Mutations in a minibinder against a Paenibacillus STAS/SEC14 domain-containing protein

Target sequence: MMTTFFTTDSATVSWNEKAKAVHVEFNTFVHSNELREICDKAMELQQQKGAQRMISDNRKLTVISQEDQEWISTVHNQRIQDSGIKFVAIVLPEKTIGKISMKRVVASSVAFDDIKTAFESFDTVEGAEEWLNS

Starting binder, 91 residues: SDEADEAVVQASFALAKAGKNDAAKAAARAFLKLYPPSNQMEVTVRLLEKVGDRMLALMAEGKEESEDYISLPTLENILTDVLKEVYDAQQ

This is the structural model for those sequences.
């Protein structure tokens, strides 16, 4: 069961009760202020729930600018680490170019010194939920 | 037509390869204005996918030195700049 917390035309932040996770779904291009707003709302929900798990559903994502990739892999990921999130499931974009972009972001994310958060990639939301519940 | 549209976008990428990034972005913007604003995001995403797939094929063949190759980060930057303008114009 998914309960919507915040939504725009480009993305939705929900509580995923099945996985006990903050669930972010990107449905199209996002940039700059909107990307930051979606990520801010995800962290707001994380704090409200005391969540230790996150799902990022990127199946329909196509492109993220280099500037925004840098922001995600530094500022936002540091915030994720500091919040108490222990597991992040990344559902990869369906298109090959998106997969390569997202794998670059994931590789940058796991390069943190003393990284404590486990990142894993999946092709489906169902696989991500199974991993989080295992 | 989709073939003519792809040719215009390919010309924009040739300009970017030659280091003419501002001209490349201007050409892409001019092309997109041929479509109603409601279609411009869909058209841009479609073209990104087609050009991206072509660049990945060149990489798989080891042809990053080809005149037709544009790195994925450069492609991402050009198209995200154009997409930002389309998005902002519709707000």

The site on this STAS/SEC14 domain-containing protein comprises target loop residues F29, V30, H31, T62, V63, S65 and K95, and helical residues E34, Q66, T96, I97, I100, S101 and R104. All structures and binding outcomes here are computed, and none has been measured. Each round mutates the incumbent, the best binder so far, and is compared with it. The first incumbent is the starting design, which cannot be placed on the target with confidence.

Round 1. G52A adds a methyl group in helix 3, where the glycine has no assignable contacts. With it in place, predicted binding stays about level. Alanine generally favors a helix, but alone it yields no dependable pose and is not kept.

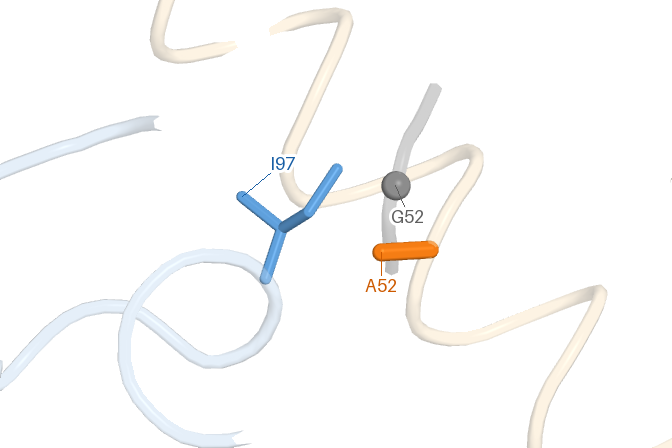
Binder G52A near target I97, with the old side chain gray, the new one orange and target residues blue. Only one of the repeated predictions is pictured each time, with dashes for its possible hydrogen bonds; the text goes by what most predictions agree on, which may be fewer bonds.

Round 2. E49Y puts an aromatic ring in helix 3, while N77E and K84R alter polar residues in helix 4. None of the original residues has a known partner. Probably, the three leave the binder binding less tightly. The pose remains uncertain, so contacts cannot explain the decline, and the set is dropped.

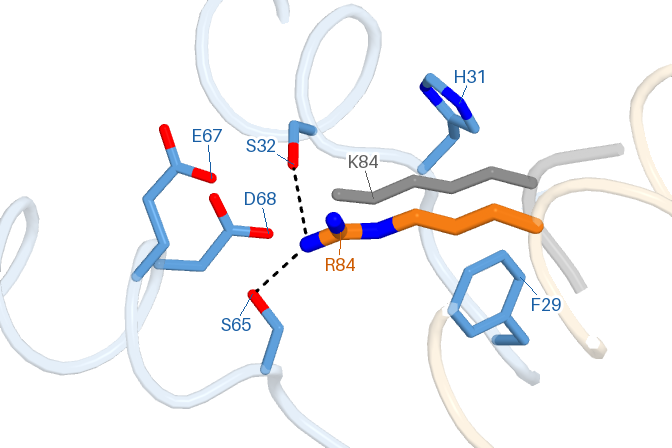
Binder K84R with target F29, H31, S32, S65, E67 and D68.

Round 3. A change is made to helix 4: L83R, at a leucine with no established target contact. The predicted outcome for binding is a decline. No reliable interface emerges, though a charge may be poorly tolerated in place of this hydrophobic side chain. L83 stays.

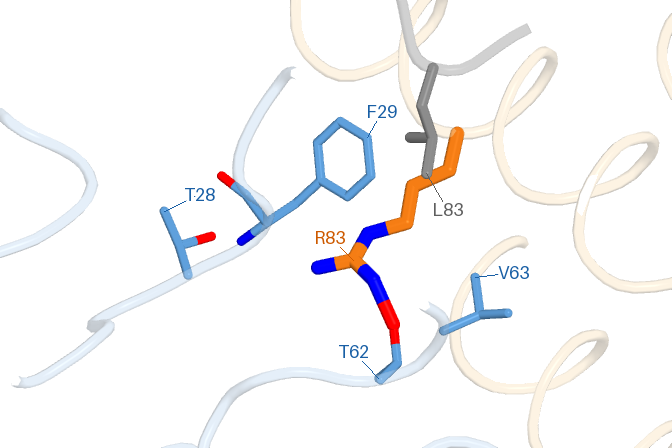
Binder L83R with target T28, F29, T62 and V63.

Round 4. E49P and L56A in helix 3 accompany E76A in helix 4, all at positions with unresolved contacts. Modelled binding gets worse, and the complex is still ill-defined. Proline can disrupt a helix and the alanines remove side-chain bulk, but these effects cannot be separated. None is retained.

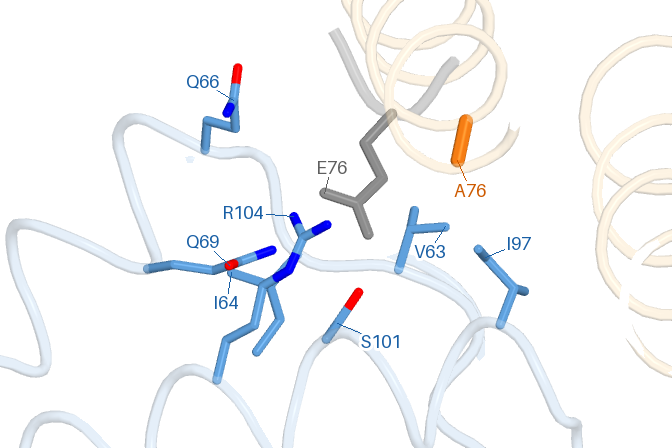
Binder E76A with target V63, Q66, I97, S101 and R104.

Round 5. Y87G removes a helix 4 ring whose partners are undetermined. With glycine in place, predicted binding falls. There is no trustworthy pose to interpret, but losing both aromatic surface and helix stability could account for the result. The tyrosine stays.

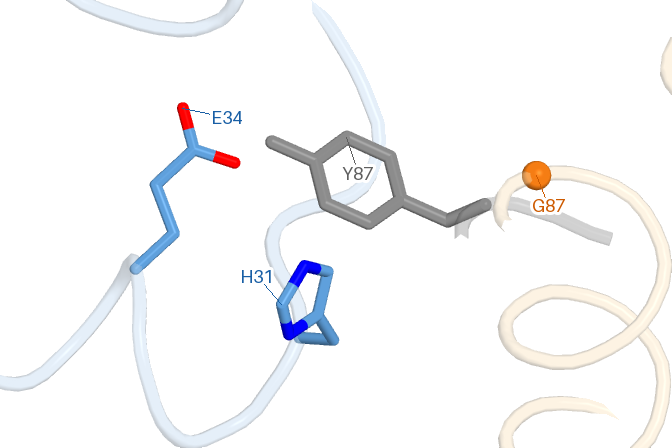
Binder Y87G with target H31 and E34.

Round 6. E49G in helix 3 joins L75K and K84R in helix 4, again without known contacts for the old residues. Together they probably weaken binding and are discarded. Placement stays uncertain, and either the flexible glycine or the added positive charge could contribute.

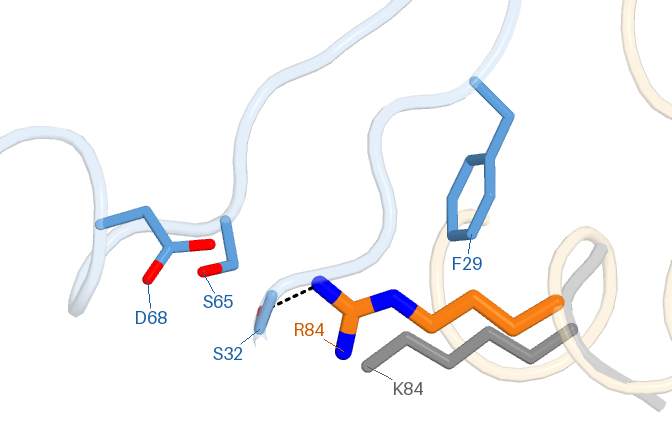
Binder K84R near target F29, S32, S65 and D68, with the old binder overlaid on the new pose.

Round 7. The mutations are E49R in helix 3 and L72R and E76L in helix 4, where no partners are yet defined. The computed outcome for binding is a decline. The binder becomes considerably more positive, but without a credible pose the cause is unresolved. The incumbent stands.

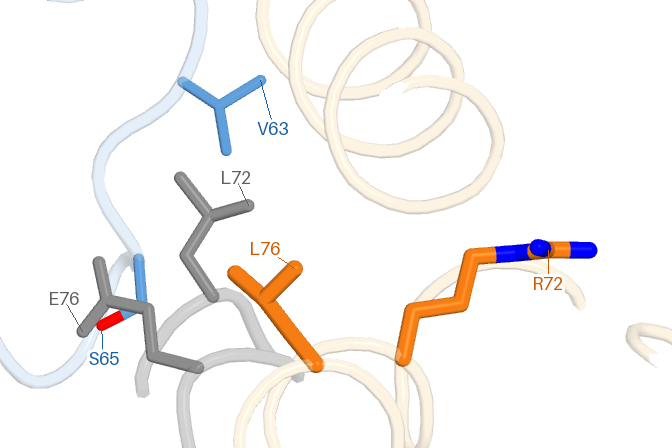
Binder E76L and L72R near target V63 and S65, with the old binder overlaid on the new pose.

Round 8. L48M exchanges a helix 3 leucine, of unknown contacts, for a more flexible hydrophobic residue. Predicted binding stays about where it was. This conservative swap does not settle the pose and is not adopted.

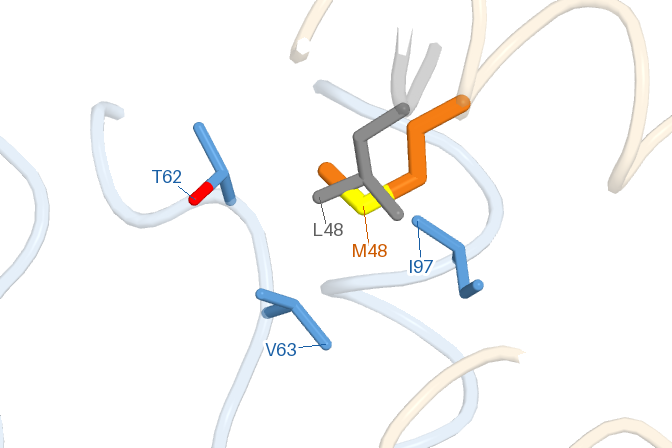
Binder L48M with target T62, V63 and I97.

Round 9. A23E in helix 2, G52A in helix 3 and K84I in helix 4 replace residues with no assignable contacts. With these in place, predicted binding rises sharply, and all three are carried forward. The binder now has a defined pose, with A52 against target I97 and I84 against target F29 and H31, while E23 makes no lasting contact. Isoleucine plausibly suits those rings better than a charged lysine. G52A alone did little in round 1, but neither other mutation is isolated, so the credit belongs to the combination.

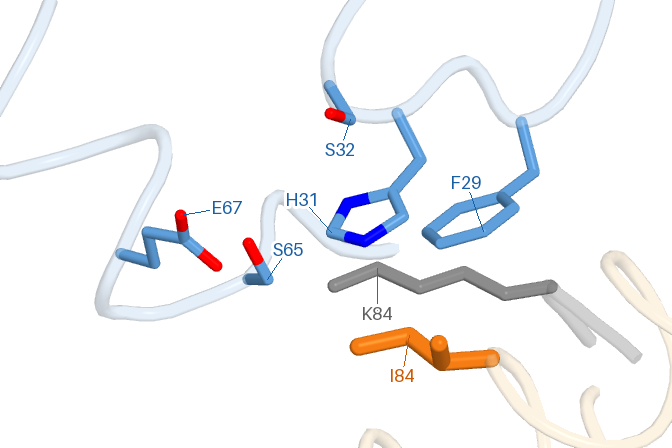
Binder K84I with target F29, H31, S32, S65 and E67.

Round 10. T80V replaces a hydroxyl with a methyl group at a helix 4 residue resting on target S65. Probably, it leaves the binder binding far more tightly, and it joins the incumbent. V80 keeps S65 and also reaches target V63. Binder E49 gains packing on target I97 and binder A52 on target T96, although binder E76 loses its hydrogen bond to target S101. A fully nonpolar side chain of the same shape likely fits better beside V63 and helps seat both helices.

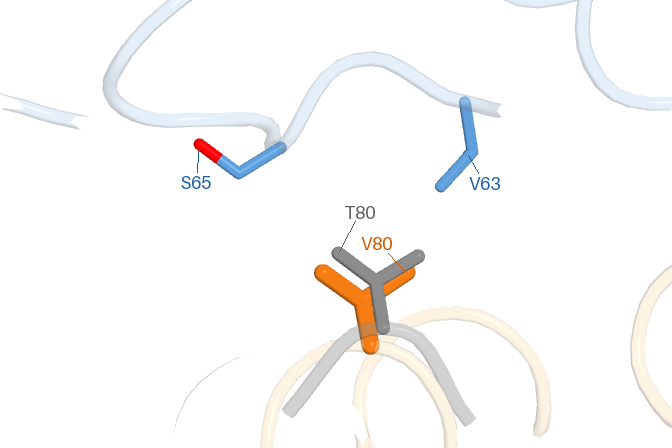
Binder T80V with target V63 and S65.

Round 11. A change is made to helix 4: N77Y, at an asparagine hydrogen-bonded to target Q66. The predicted outcome for binding is a steep decline. Y77 lies against Q66 without that bond, and binder E49 trades packing on target I97 for another hydrogen bond to target T96. A compact polar partner seems to suit Q66 better than a bulky ring. N77 is retained.

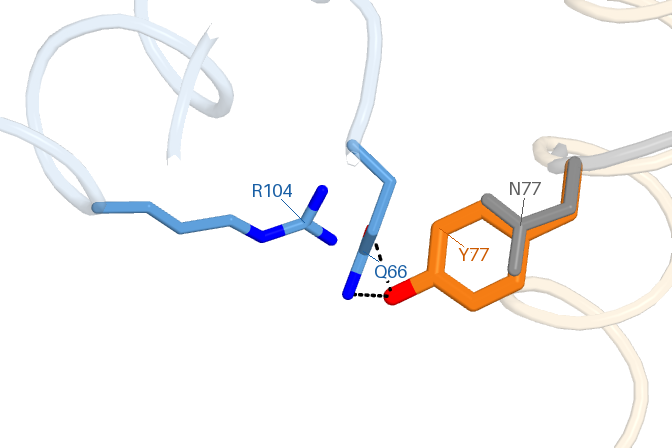
Binder N77Y with target Q66 and R104.

Round 12. E49D, E67D and Y87K come together. Binder E49 packs along target K95, T96 and I97 and hydrogen-bonds to the backbone of the latter two, while binder E67 has no stable partner. Binder Y87 covers target F29 and H31 and hydrogen-bonds to the H31 backbone and to E34. Modelled binding gets much worse, and the set is dropped.

D49 keeps the backbone bonds but loses the packing. K87 leaves target H31, keeps F29, bonds to S10 and the F29 backbone, and forms a salt bridge with E34. New contacts from binder D53 to target T96 and binder L56 to target I100 evidently do not compensate. Either the shorter acid or the lost ring could be responsible.

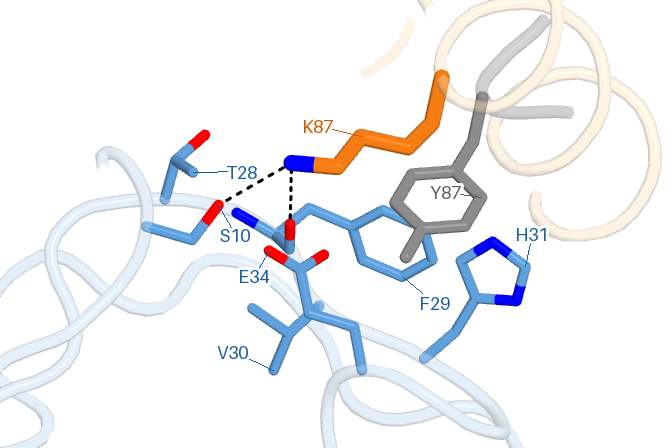
Binder Y87K with target S10, F29, H31 and E34.

Round 13. S12L alters a helix 1 residue with no steady contact, V80I enlarges the valine on target V63 and S65, and Y87K again replaces the ring on target F29 and H31. With these in place, predicted binding stays roughly level, so the incumbent stands. L12 remains unengaged and I80 keeps the valine's partners. K87 again contacts target F29 and E34, binder D88 gains a hydrogen bond to target H31, and binder E49 slips off target I97. Lysine is thus tolerable in this setting, which casts suspicion on E49D in round 12, though the accompanying mutations differ.

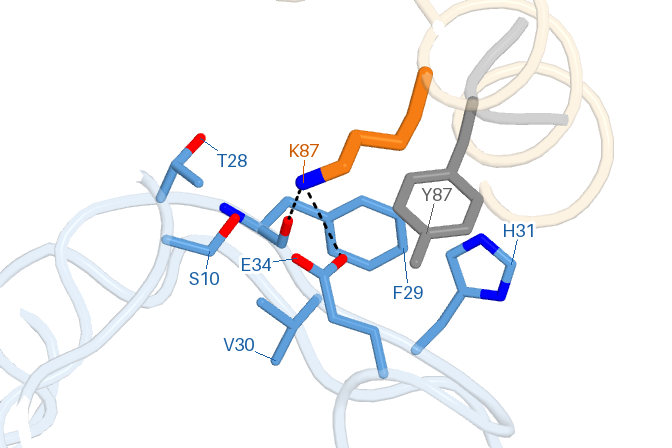
Binder Y87K with target F29, V30, H31 and E34.

Round 14. E49Y replaces the acid bonded to the target T96 and I97 backbone, Y87L the ring on target F29 and H31, and Q91N a loop residue grazing target E34. Probably, they leave the binder binding far less tightly, and they are rejected. The pose becomes unreliable. Tyrosine cannot mimic the carboxylate and leucine cannot form side-chain hydrogen bonds, so both ends of the interface may suffer.

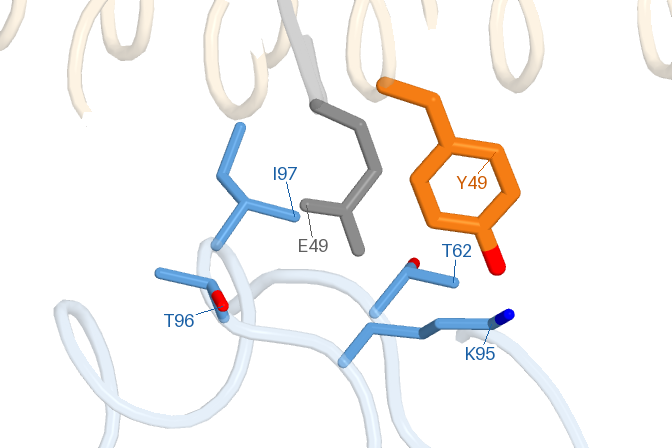
Binder E49Y with target T62, K95, T96 and I97.

Round 15. E49Y, at the same backbone-binding acid, is combined with I84S and Y87I, at residues that share target F29 and H31. The computed outcome for binding is a large decline, and again no dependable pose survives. Serine offers little nonpolar surface and isoleucine lacks the tyrosine hydroxyl, but no single cause is isolated. None is kept.

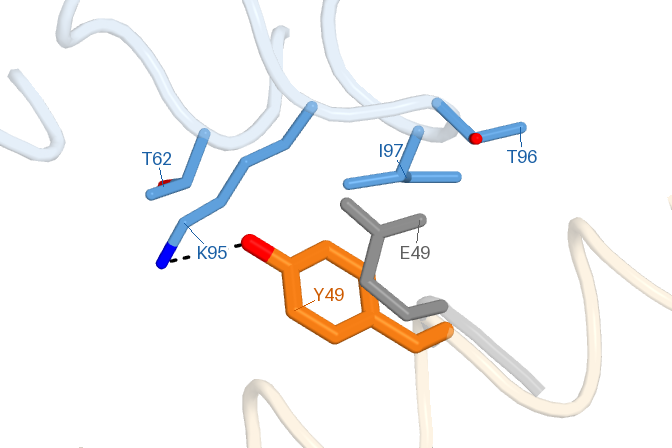
Binder E49Y with target T62, K95, T96 and I97.

Round 16. L56M replaces a helix 3 leucine lying on target T96. Predicted binding stays about where it was, and the leucine is retained. M56 only brushes target T96 and I100, while binder E49 exchanges packing on target I97 for an added hydrogen bond to T96. This position appears peripheral enough to accept either side chain.

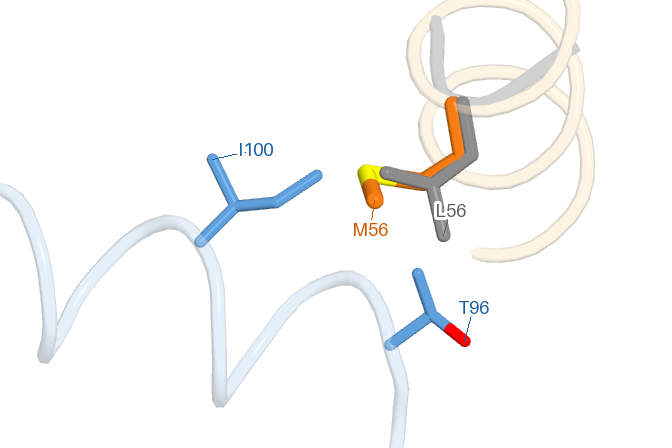
Binder L56M with target T96 and I100.

Round 17. L48T and A52L alter helix 3 residues that rest on target I97, with A52 also on T96, and Q91I replaces the residue skimming target E34. With these in place, predicted binding falls sharply, and the set is discarded. T48 and I91 hold no contacts, while L52 extends to target I100. Binder L79 gains target V63 and I97, and binder Y87 bonds to target S10, but binder L56 and E76 lose their packing on T96 and I97, respectively. Lost leucine packing at 48 or crowding at 52 may have shifted the fit.

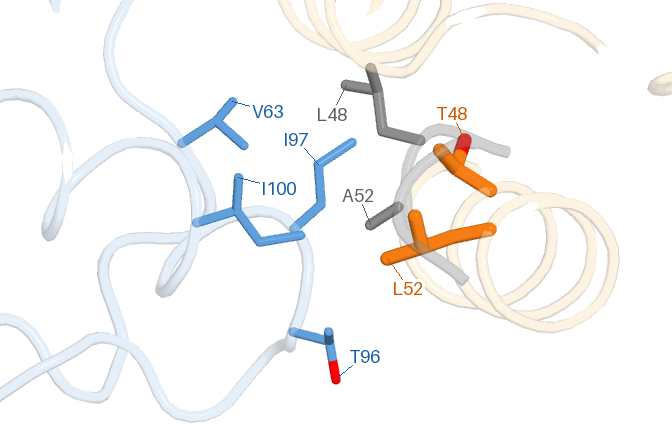
Binder A52L and L48T with target V63, T96, I97 and I100.

The best design overall comes from round 10 and carries A23E, G52A, T80V and K84I. It has a confidently modelled interface and is predicted to bind far better than the start.

Final binder: SDEADEAVVQASFALAKAGKNDEAKAAARAFLKLYPPSNQMEVTVRLLEKVADRMLALMAEGKEESEDYISLPTLENILVDVLIEVYDAQQ

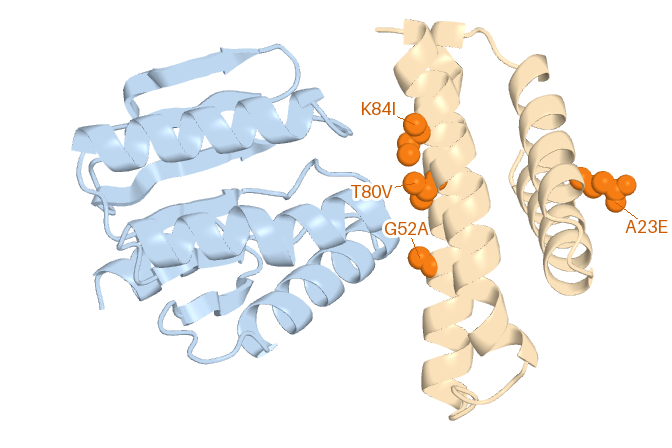
The final complex, with the target pale blue, the binder pale orange and side chains differing from the start as orange spheres.

For this target, the predictions favor nonpolar packing from binder helices 3 and 4, bordered by polar contacts. Target F29 is covered by binder M41, L83, I84 and Y87, the last two also meeting H31. Target V63 and S65 favor a branched nonpolar residue at binder position 80, where valine clearly outperforms threonine and isoleucine appears tolerable. Along target K95 to I97, the favored arrangement is binder V45, L48, a small A52 and leucine or methionine at 56.

The favored polar contacts are binder E49 to the target T96 and I97 backbone, N77 to target Q66, E76 to target R104, and Y87 to target H31 and E34, although lysine can serve at 87 in one combination. Single mutations argue against tyrosine at 77 and, in the starting design, arginine at 83 or glycine at 87. On the weaker evidence of combined mutations, the predictions also disfavor replacing E49, making positions 48 or 84 small and polar, enlarging A52, or putting an aliphatic residue at 87.